Mutating a minibinder against a Sulfitobacter ferritin-like domain-containing protein

Target sequence: MTLYNLNRLYHHQLQDLYSACQQSMDAAAKLADAASNEELKDLLVTGAKGFGDGMEKLRSICELHRIDAVGVDCKGVRALITEMQFQALDAEFSDDATRDTMIIMKYQRIVHYTVTGYSCIVAFANRLELEEDARVLKKQLTEINEGVRQLSRVASGYLNVEAA

Starting binder: DDDDEAYAAGALLKLADFYDFFKDNDGDDDDDDDAEELLEFLELLDELFDAGDFDRFFRIFFSFLDRLIERLSSSSSS

Here is the predicted structure of the unmutated complex.
């Protein structure tokens, strides 16, 4: 059995996720600047740092495989960020809470895209028997999922106020 | 949960990225068996997404991912 095609996809997806993390880091910083709620700002700042940490880990893994982490443009996350720019940043809102709600919604989509990306490459690394890669990537996935849970908690507070 | 919709949207975008990777046609047509199978799954998952049936969405998505990994892991001359 050869794993040639899976290894090619794995390398491509490492590069794709590196691009996604870089774009998501920049997006989170823009959203943090625009957000009004201080807890939301703190989550977005922490998220940006987490994407940066992910880039460092992905670059290290790419070096071990003798590939450049740079070279793929993640179109999926770029589409989400373009939507974010128009609908959360460029749009006009009647109040800060409404803008914060839109920020949360757009950021959730961006973060979950990266969760999906990490989930896929962890599965690829496991199948390729790259135990150290998988361990590092699974730790990053665990940290991002913790951030997702915190974001969902903040989101619930905003949505319950809207329903009143 | 609103997270389900966000996760499902991300999963659809990731599958589209896989489609682009498998496509080896410089023109208008799909000409790879992997790309054709992926398009069928994308159509099904898009219908489940529109219906809000995220339980079935994720079951089918992860089943497909497992099948993709197994297919890419085998190298058989035929």
């Amino acid at each position: 059995m050869t794993l040639y095609n899976l290894n090619r996809l794995y390398h491509h997806q490492l590069q794709d996720l590196y691009s996604a993390c870089q774009q998501s880091m920049d997006a989170a910083a823009k959203l943090a600047d625009a957000a009004s709620n201080e807890e939301l700002k703190d989550l977005l700042v922490t998220g940006a740092k987490g994407f940066g940490d992910g880039m460092e880990k992905l670059r290290s893994i790419c070096e071990l495989h003798r590939i450049d982490a740079v070279g793929v443009d993640c179109k999926g996350v770029r589409a989400l960020i373009t939507e974010m720019q128009f609908q959360a940043l460029d749009a006009e809102f009647s109040d800060d809470a409404t803008r914060d709600t839109m920020i949360i919604m757009k950021y959730q989509r961006i973060v979950h895209y990266t969760v999906t990306g990490y989930s896929c490459i962890v599965a690829f690394a496991n199948r390729l028997e790259l135990e150290e890669d998988a361990r590092v990537l699974k730790k990053q996935l665990t940290e991002i999922n913790e951030g997702v849970r915190q974001l969902s908690r903040v989101a619930s507070g905003y949505l319950n106020v809207e329903a009143a | 949960d609103d997270d389900d919709e966000a996760y499902a949207a991300g999963a659809l975008l990731k599958l589209a990225d896989f489609y682009d990777f498998f496509k080896d046609n410089d023109g208008d047509d799909d000409d790879d068996d992997d790309a054709e199978e992926l398009l069928e799954f994308l159509e099904l998952l898009d219908e489940l997404f529109d219906a809000g049936d995220f339980d079935r969405f994720f079951r089918i998505f992860f089943s497909f991912l497992d099948r993709l990994i197994e297919r890419l892991s085998s190298s058989s001359s035929s």

All structures and mutation effects here are inferred from computer predictions, not measured.

1. The first mutant of the starting binder is Ala11Met + Asp17His + Leu72Met. Ala11 grazes target Thr116, Asp17 hydrogen-bonds to target Gln13 near the like-charged Asp16, and Leu72 rests against target Asn5 and Leu6. The model expects binding to fall, so the starting design remains the parent, the best sequence so far. Met11 packs on Thr116, His17 switches its hydrogen bond to Asp16, and Met72 adds Leu9 and backbone hydrogen bonds to Thr2 and Leu3. However, binder Tyr7 loses Thr116 and binder Lys14 loses its hydrogen bond to Tyr113, which may outweigh the gains.

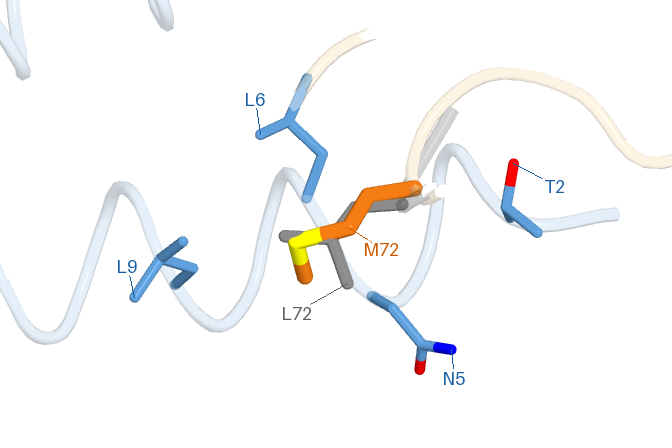
Leu72Met beside target Thr2, Asn5, Leu6 and Leu9, with the old side chain gray, the new one orange and target residues blue. Here and below, any dashes link polar atoms that lie close in one sampled model; some don't hold up in repeat predictions, and the text doesn't count them.

2. Next is Ala11Gly + Leu65Ile + Glu70Lys. Leu65, on helix 3, covers target Cys120 and Phe124, while Ala11 and Glu70 only brush target Thr116 and Arg127, respectively. The combination is predicted to be very harmful to binding. The model cannot place this mutant reliably, so there are no new contacts to read. Each mutation is suspect: glycine destabilizes helices, isoleucine reshapes a hydrophobic contact, and lysine puts positive charge near Arg127.

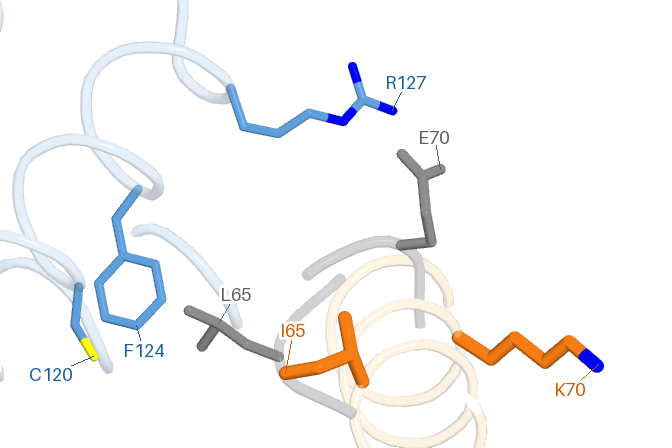
Leu65Ile and Glu70Lys overlaid on the parent's pose, with target Cys120, Phe124 and Arg127.

3. Ser75Tyr changes a residue in the binder's tail that has no consistent target contact. Relative to the parent, it gives an equivalent predicted binder and is not kept. The ring only skims target Thr2, probably burying too little surface to matter.

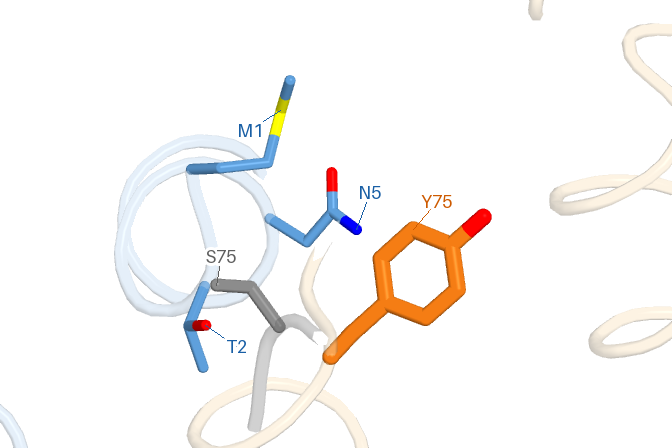
Ser75Tyr with target Met1, Thr2 and Asn5.

4. In Asp3Tyr + Glu70Gln + Ser74Tyr, the main contact residue is Asp3, which hydrogen-bonds to target Gln108 and Ser152 and leans on His112. Glu70 is marginal and Ser74 has no lasting contact. Compared with the parent, predicted binding is judged worse. Tyr3 lies against His112 and Val148 without either hydrogen bond, while the other two positions gain nothing. Trading polar bonds for bulk at position 3 is a plausible cause, though it is not isolated.

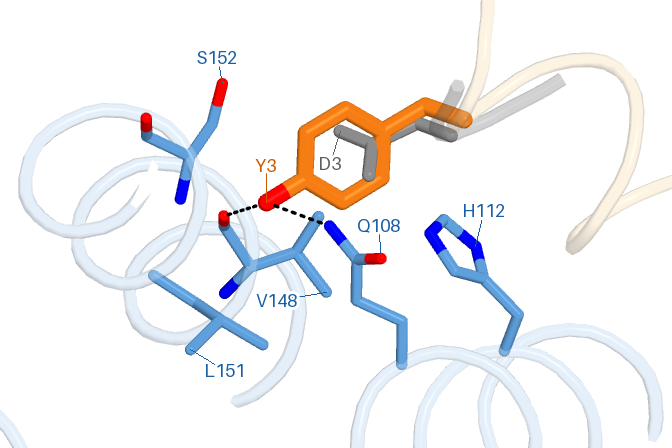
Asp3Tyr with target Gln108, His112, Val148 and Ser152.

5. Tyr7Met + Ala11Arg + Leu72His alters Tyr7, which lies across target His112, Val115 and Thr116, along with Ala11 near Thr116 and Leu72 on Asn5 and Leu6. The model expects binding to fall sharply, and finds no dependable binding arrangement. Arginine may crowd the space beside Thr116, and histidine may suit Leu6 poorly, but the three effects cannot be separated.

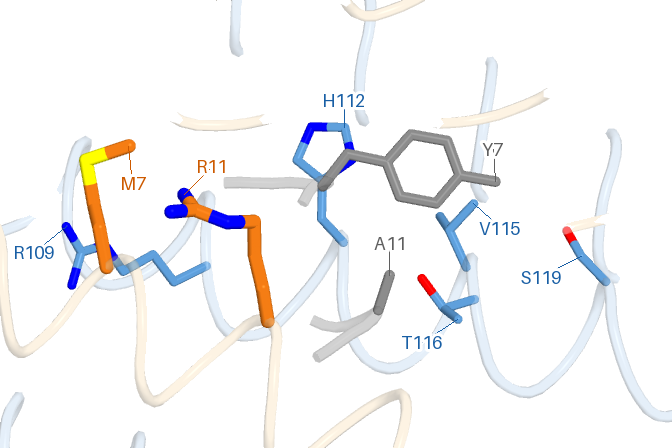
Tyr7Met and Ala11Arg overlaid on the parent's pose, with target Arg109, His112, Val115 and Thr116.

6. Now take Asp2Leu + Asp3Glu + Phe18Ile. Asp2 has no regular partner, Asp3 bonds to target Gln108 and Ser152, and Phe18 touches target Leu9, Gln13, Cys120 and Phe124. For predicted binding, the set is inconsequential, and the parent stays. Leu2 remains unengaged, Glu3 hydrogen-bonds to His112 and Ser152, Ile18 keeps only Leu9, and binder Tyr7 slips off Thr116. The contacts do not explain why shrinking Phe18 costs so little here.

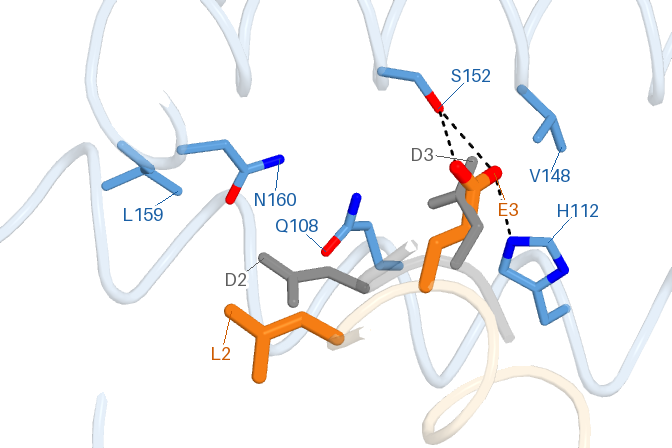
Asp3Glu and Asp2Leu with target Gln108, His112, Ser152 and Leu159.

7. Lys14Tyr replaces a lysine that forms a salt bridge with target Asp16, hydrogen-bonds to Gln13 and Tyr113, and packs on Tyr113 and Thr116. It makes the design a poorer predicted binder than the parent. Tyr14 keeps the Gln13 bond and the packing and adds Gly117 and Cys120, but the salt bridge is gone. Nearby, binder Ala9 gains Arg109, Asp17 switches from Gln13 to Tyr113, and Phe18 loses Leu9 and Cys120. The positive charge probably matters because it offsets two neighboring acids, target Asp16 and binder Asp17.

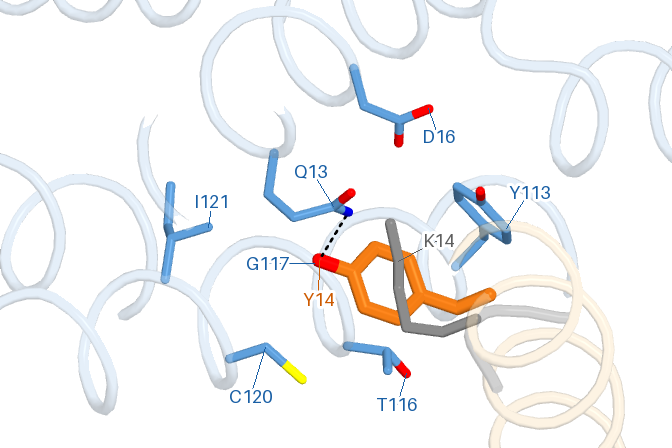
Lys14Tyr with target Gln13, Asp16, Tyr113, Thr116 and Cys120.

8. Leu13Tyr changes a leucine seated against target Gly76, Leu80 and Tyr113. Against the parent, its modelled binding comes out worse. Tyr13 retains all three partners and adds Ala79, but binder Tyr7 loses Thr116. The larger ring may nudge helix 1 out of its preferred position.

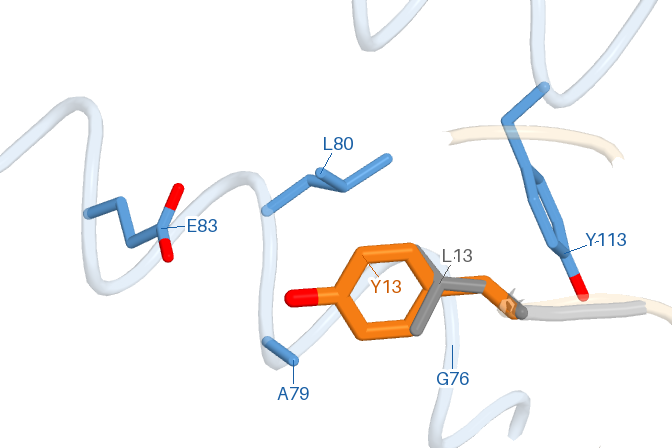
Leu13Tyr with target Gly76, Ala79, Leu80 and Tyr113.

9. Asp3Ser + Phe21Tyr + Asn25Asp involves Asp3 with its bonds to target Gln108 and Ser152, Phe21 on target Arg8, Leu9 and His12, and Asn25, a loop residue without a steady partner. The model expects binding to rise, and this mutant becomes the parent. Ser3 hydrogen-bonds to His112, Tyr21 keeps Leu9 and His12, and Asp25 forms a salt bridge with Arg8. The new charge pair is an appealing explanation, but no mutant tests it alone. Evidently Asp3's original bonds are not essential.

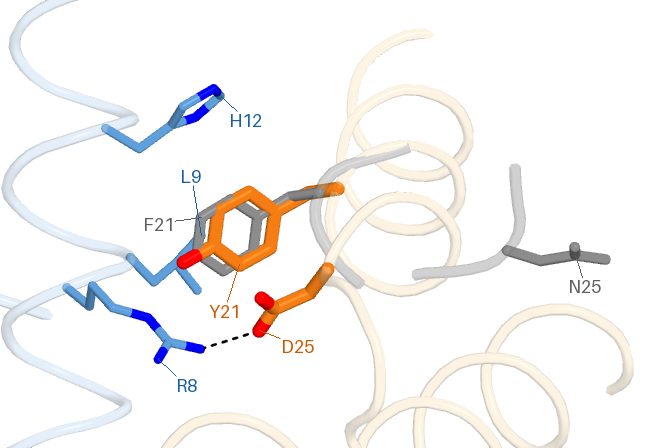
Phe21Tyr and Asn25Asp with target Arg8, Leu9 and His12.

10. Leu65Thr + Ile69Leu + Glu70Ile is confined to helix 3. Leu65 contacts target Cys120 and Phe124, Ile69 contacts Ala123, Phe124 and Arg127, and Glu70 sits at the edge of Arg127. The computed effect on binding is severely harmful, with no trustworthy pose. Threonine is smaller and more polar than leucine and may cover this hydrophobic patch badly. Like the isoleucine in mutant 2, it is also beta-branched, though both come with other mutations.

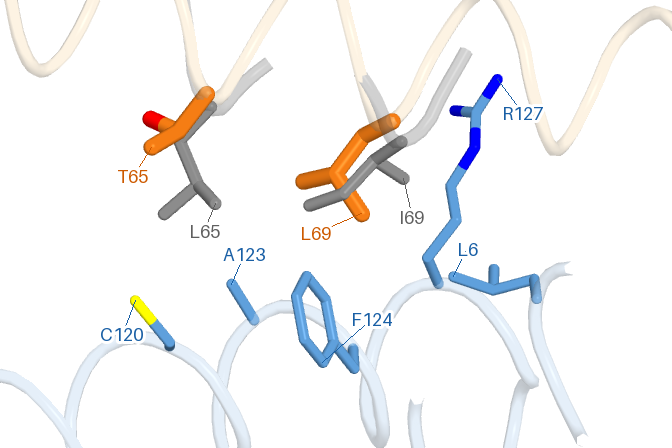
Ile69Leu and Leu65Thr with target Leu6, Cys120, Ala123, Phe124 and Arg127.

11. Tyr7Ala removes the ring that lies on target His112, Val115 and Thr116. It makes the design a better predicted binder and is carried into the new parent. Ala7 touches only His112, so this single mutation helps while giving up contacts. Perhaps the smaller, helix-favoring residue lets helix 1 settle more comfortably against the target.

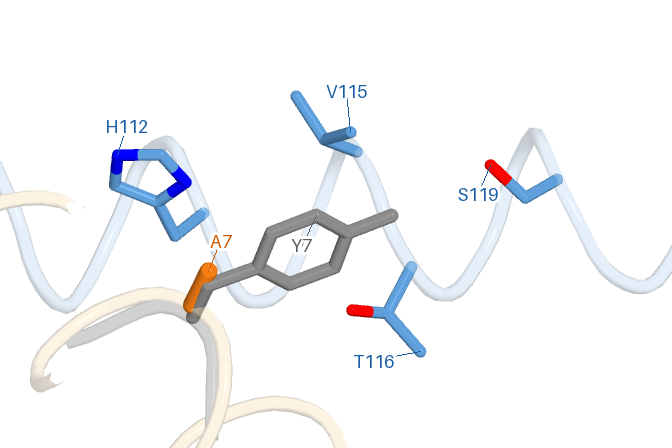
Tyr7Ala with target His112, Val115, Thr116 and Ser119.

12. In Glu47Arg + Glu70Asp + Ser73Ile, Glu47 on helix 2 has no stable target contact, Glu70 grazes target Arg127, and Ser73 hydrogen-bonds to that arginine. Predicted binding is judged worse than the parent's. Arg47 stays unengaged, Asp70 gains a salt bridge with Arg127, and Ile73 packs on Leu6 and Arg127. Losing the serine's hydrogen bond may be the cost, along with a contact between binder Phe61 and target Thr116 that also disappears.

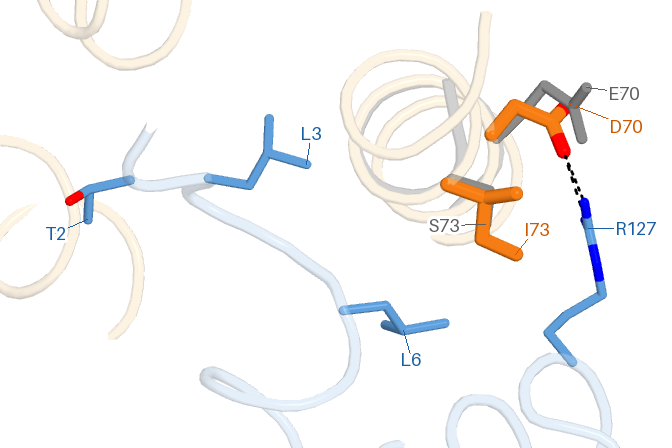
Ser73Ile and Glu70Asp with target Thr2, Leu3, Leu6 and Arg127.

13. Asp2Ile + Asp28Asn + Glu70Asp changes two residues without steady contacts, plus Glu70 beside target Arg127. The model expects binding to hold, so the parent is retained. Ile2 just reaches target Gln108, Asn28 finds no partner, and Asp70 again pairs with Arg127. That bridge brings no evident benefit, possibly because it is exposed to water. It also makes Asp70 a less likely culprit in mutant 12.

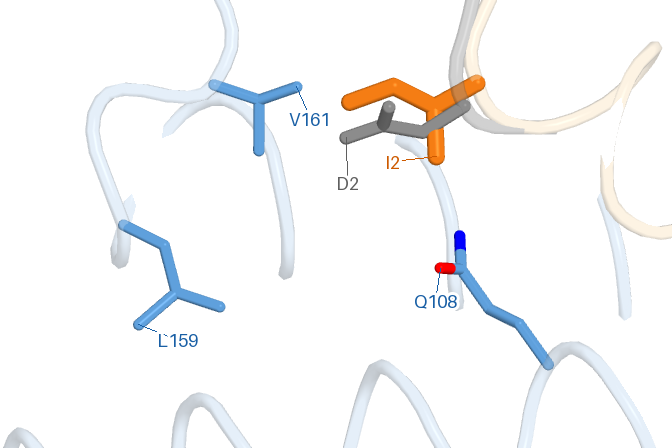
Asp2Ile with target Gln108, Leu159 and Val161.

14. Asp28Asn alone removes a charge from a binder loop away from the target. It is inconsequential for predicted binding and is not adopted. Asn28 makes no lasting contact either, which suggests it was not masking a large effect in mutant 13.

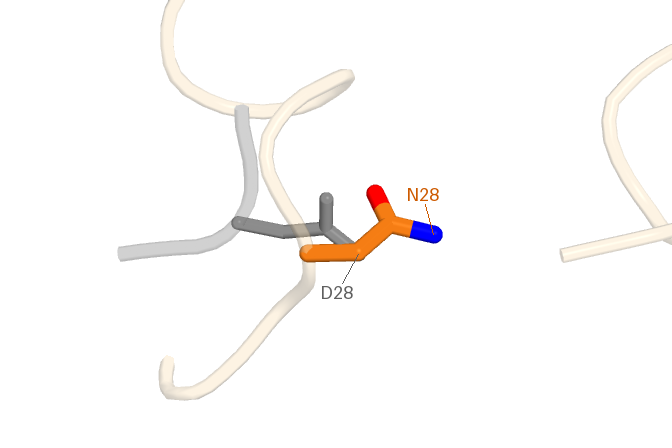
Asp28Asn, with no target residue near enough to draw.

15. Ala7Ile + Asp25Glu + Glu70Val changes Ala7 on target His112, Asp25 paired with target Arg8, and Glu70 near target Arg127. The result is a poorer predicted binder, and the parent stands. Ile7 and Glu25 keep the same partners, Val70 loses touch, and binder Ser73 gains packing on Arg127. Meanwhile, binder Ser3 loses its bond to His112 and Phe61 loses Thr116. Renewed bulk at position 7 may shift the binder, consistent with mutant 11, although the other mutations could contribute.

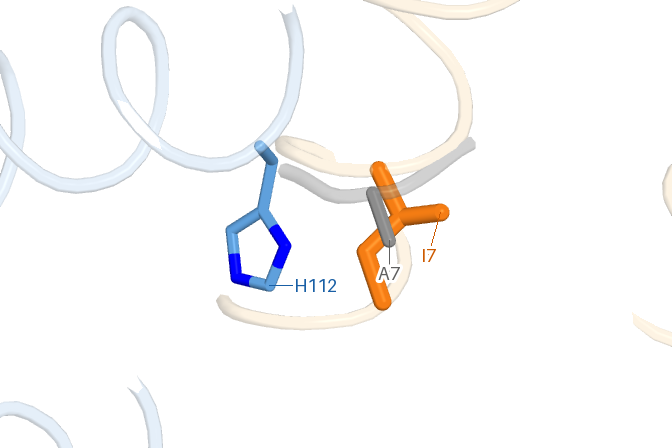
Ala7Ile with target His112.

The best design is mutant 11, carrying Asp3Ser + Tyr7Ala + Phe21Tyr + Asn25Asp. It has a confidently modelled interface and is predicted to bind far better than the start.

Final binder: DDSDEAAAAGALLKLADFYDYFKDDDGDDDDDDDAEELLEFLELLDELFDAGDFDRFFRIFFSFLDRLIERLSSSSSS

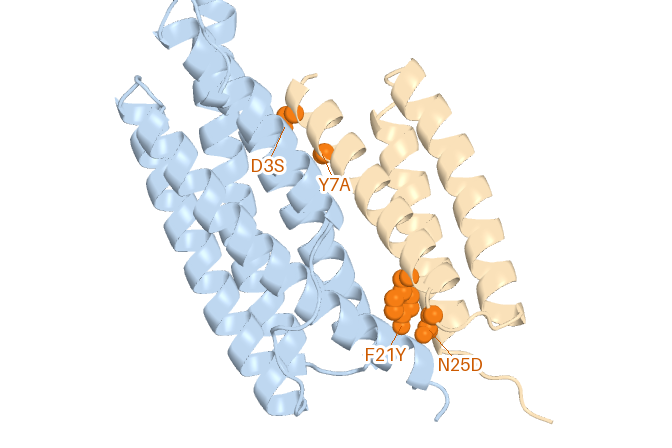
The final complex, with the target pale blue, the binder pale orange and side chains that differ from the start as orange spheres.

For this target, the predictions favor an interface carried by binder helices 1 and 3. On helix 1, they favor small residues at 3, 6 and 7 around target His112, leucine at 13 against Leu80 and Tyr113, and lysine at 14 for Asp16. The best design also has aromatics at 18 and 21 over target Leu9, although isoleucine at 18 is tolerated in one combination, and an acid at loop position 25 facing Arg8.

On helix 3, the favored pattern is hydrophobic: Phe61 on target Thr116, Leu65 and Ile69 over Phe124, and Leu72 by Leu6 and Leu9, with Ser73 hydrogen-bonding to Arg127. Avoid tyrosine at 7, 13 and 14, where the evidence comes from single mutations. Be cautious with Ala11, Leu65, Ile69 and Leu72, since every combination altering them lowers predicted binding. Positions 2, 28 and 75 appear to offer little, and extra contacts alone are a poor guide to improvement.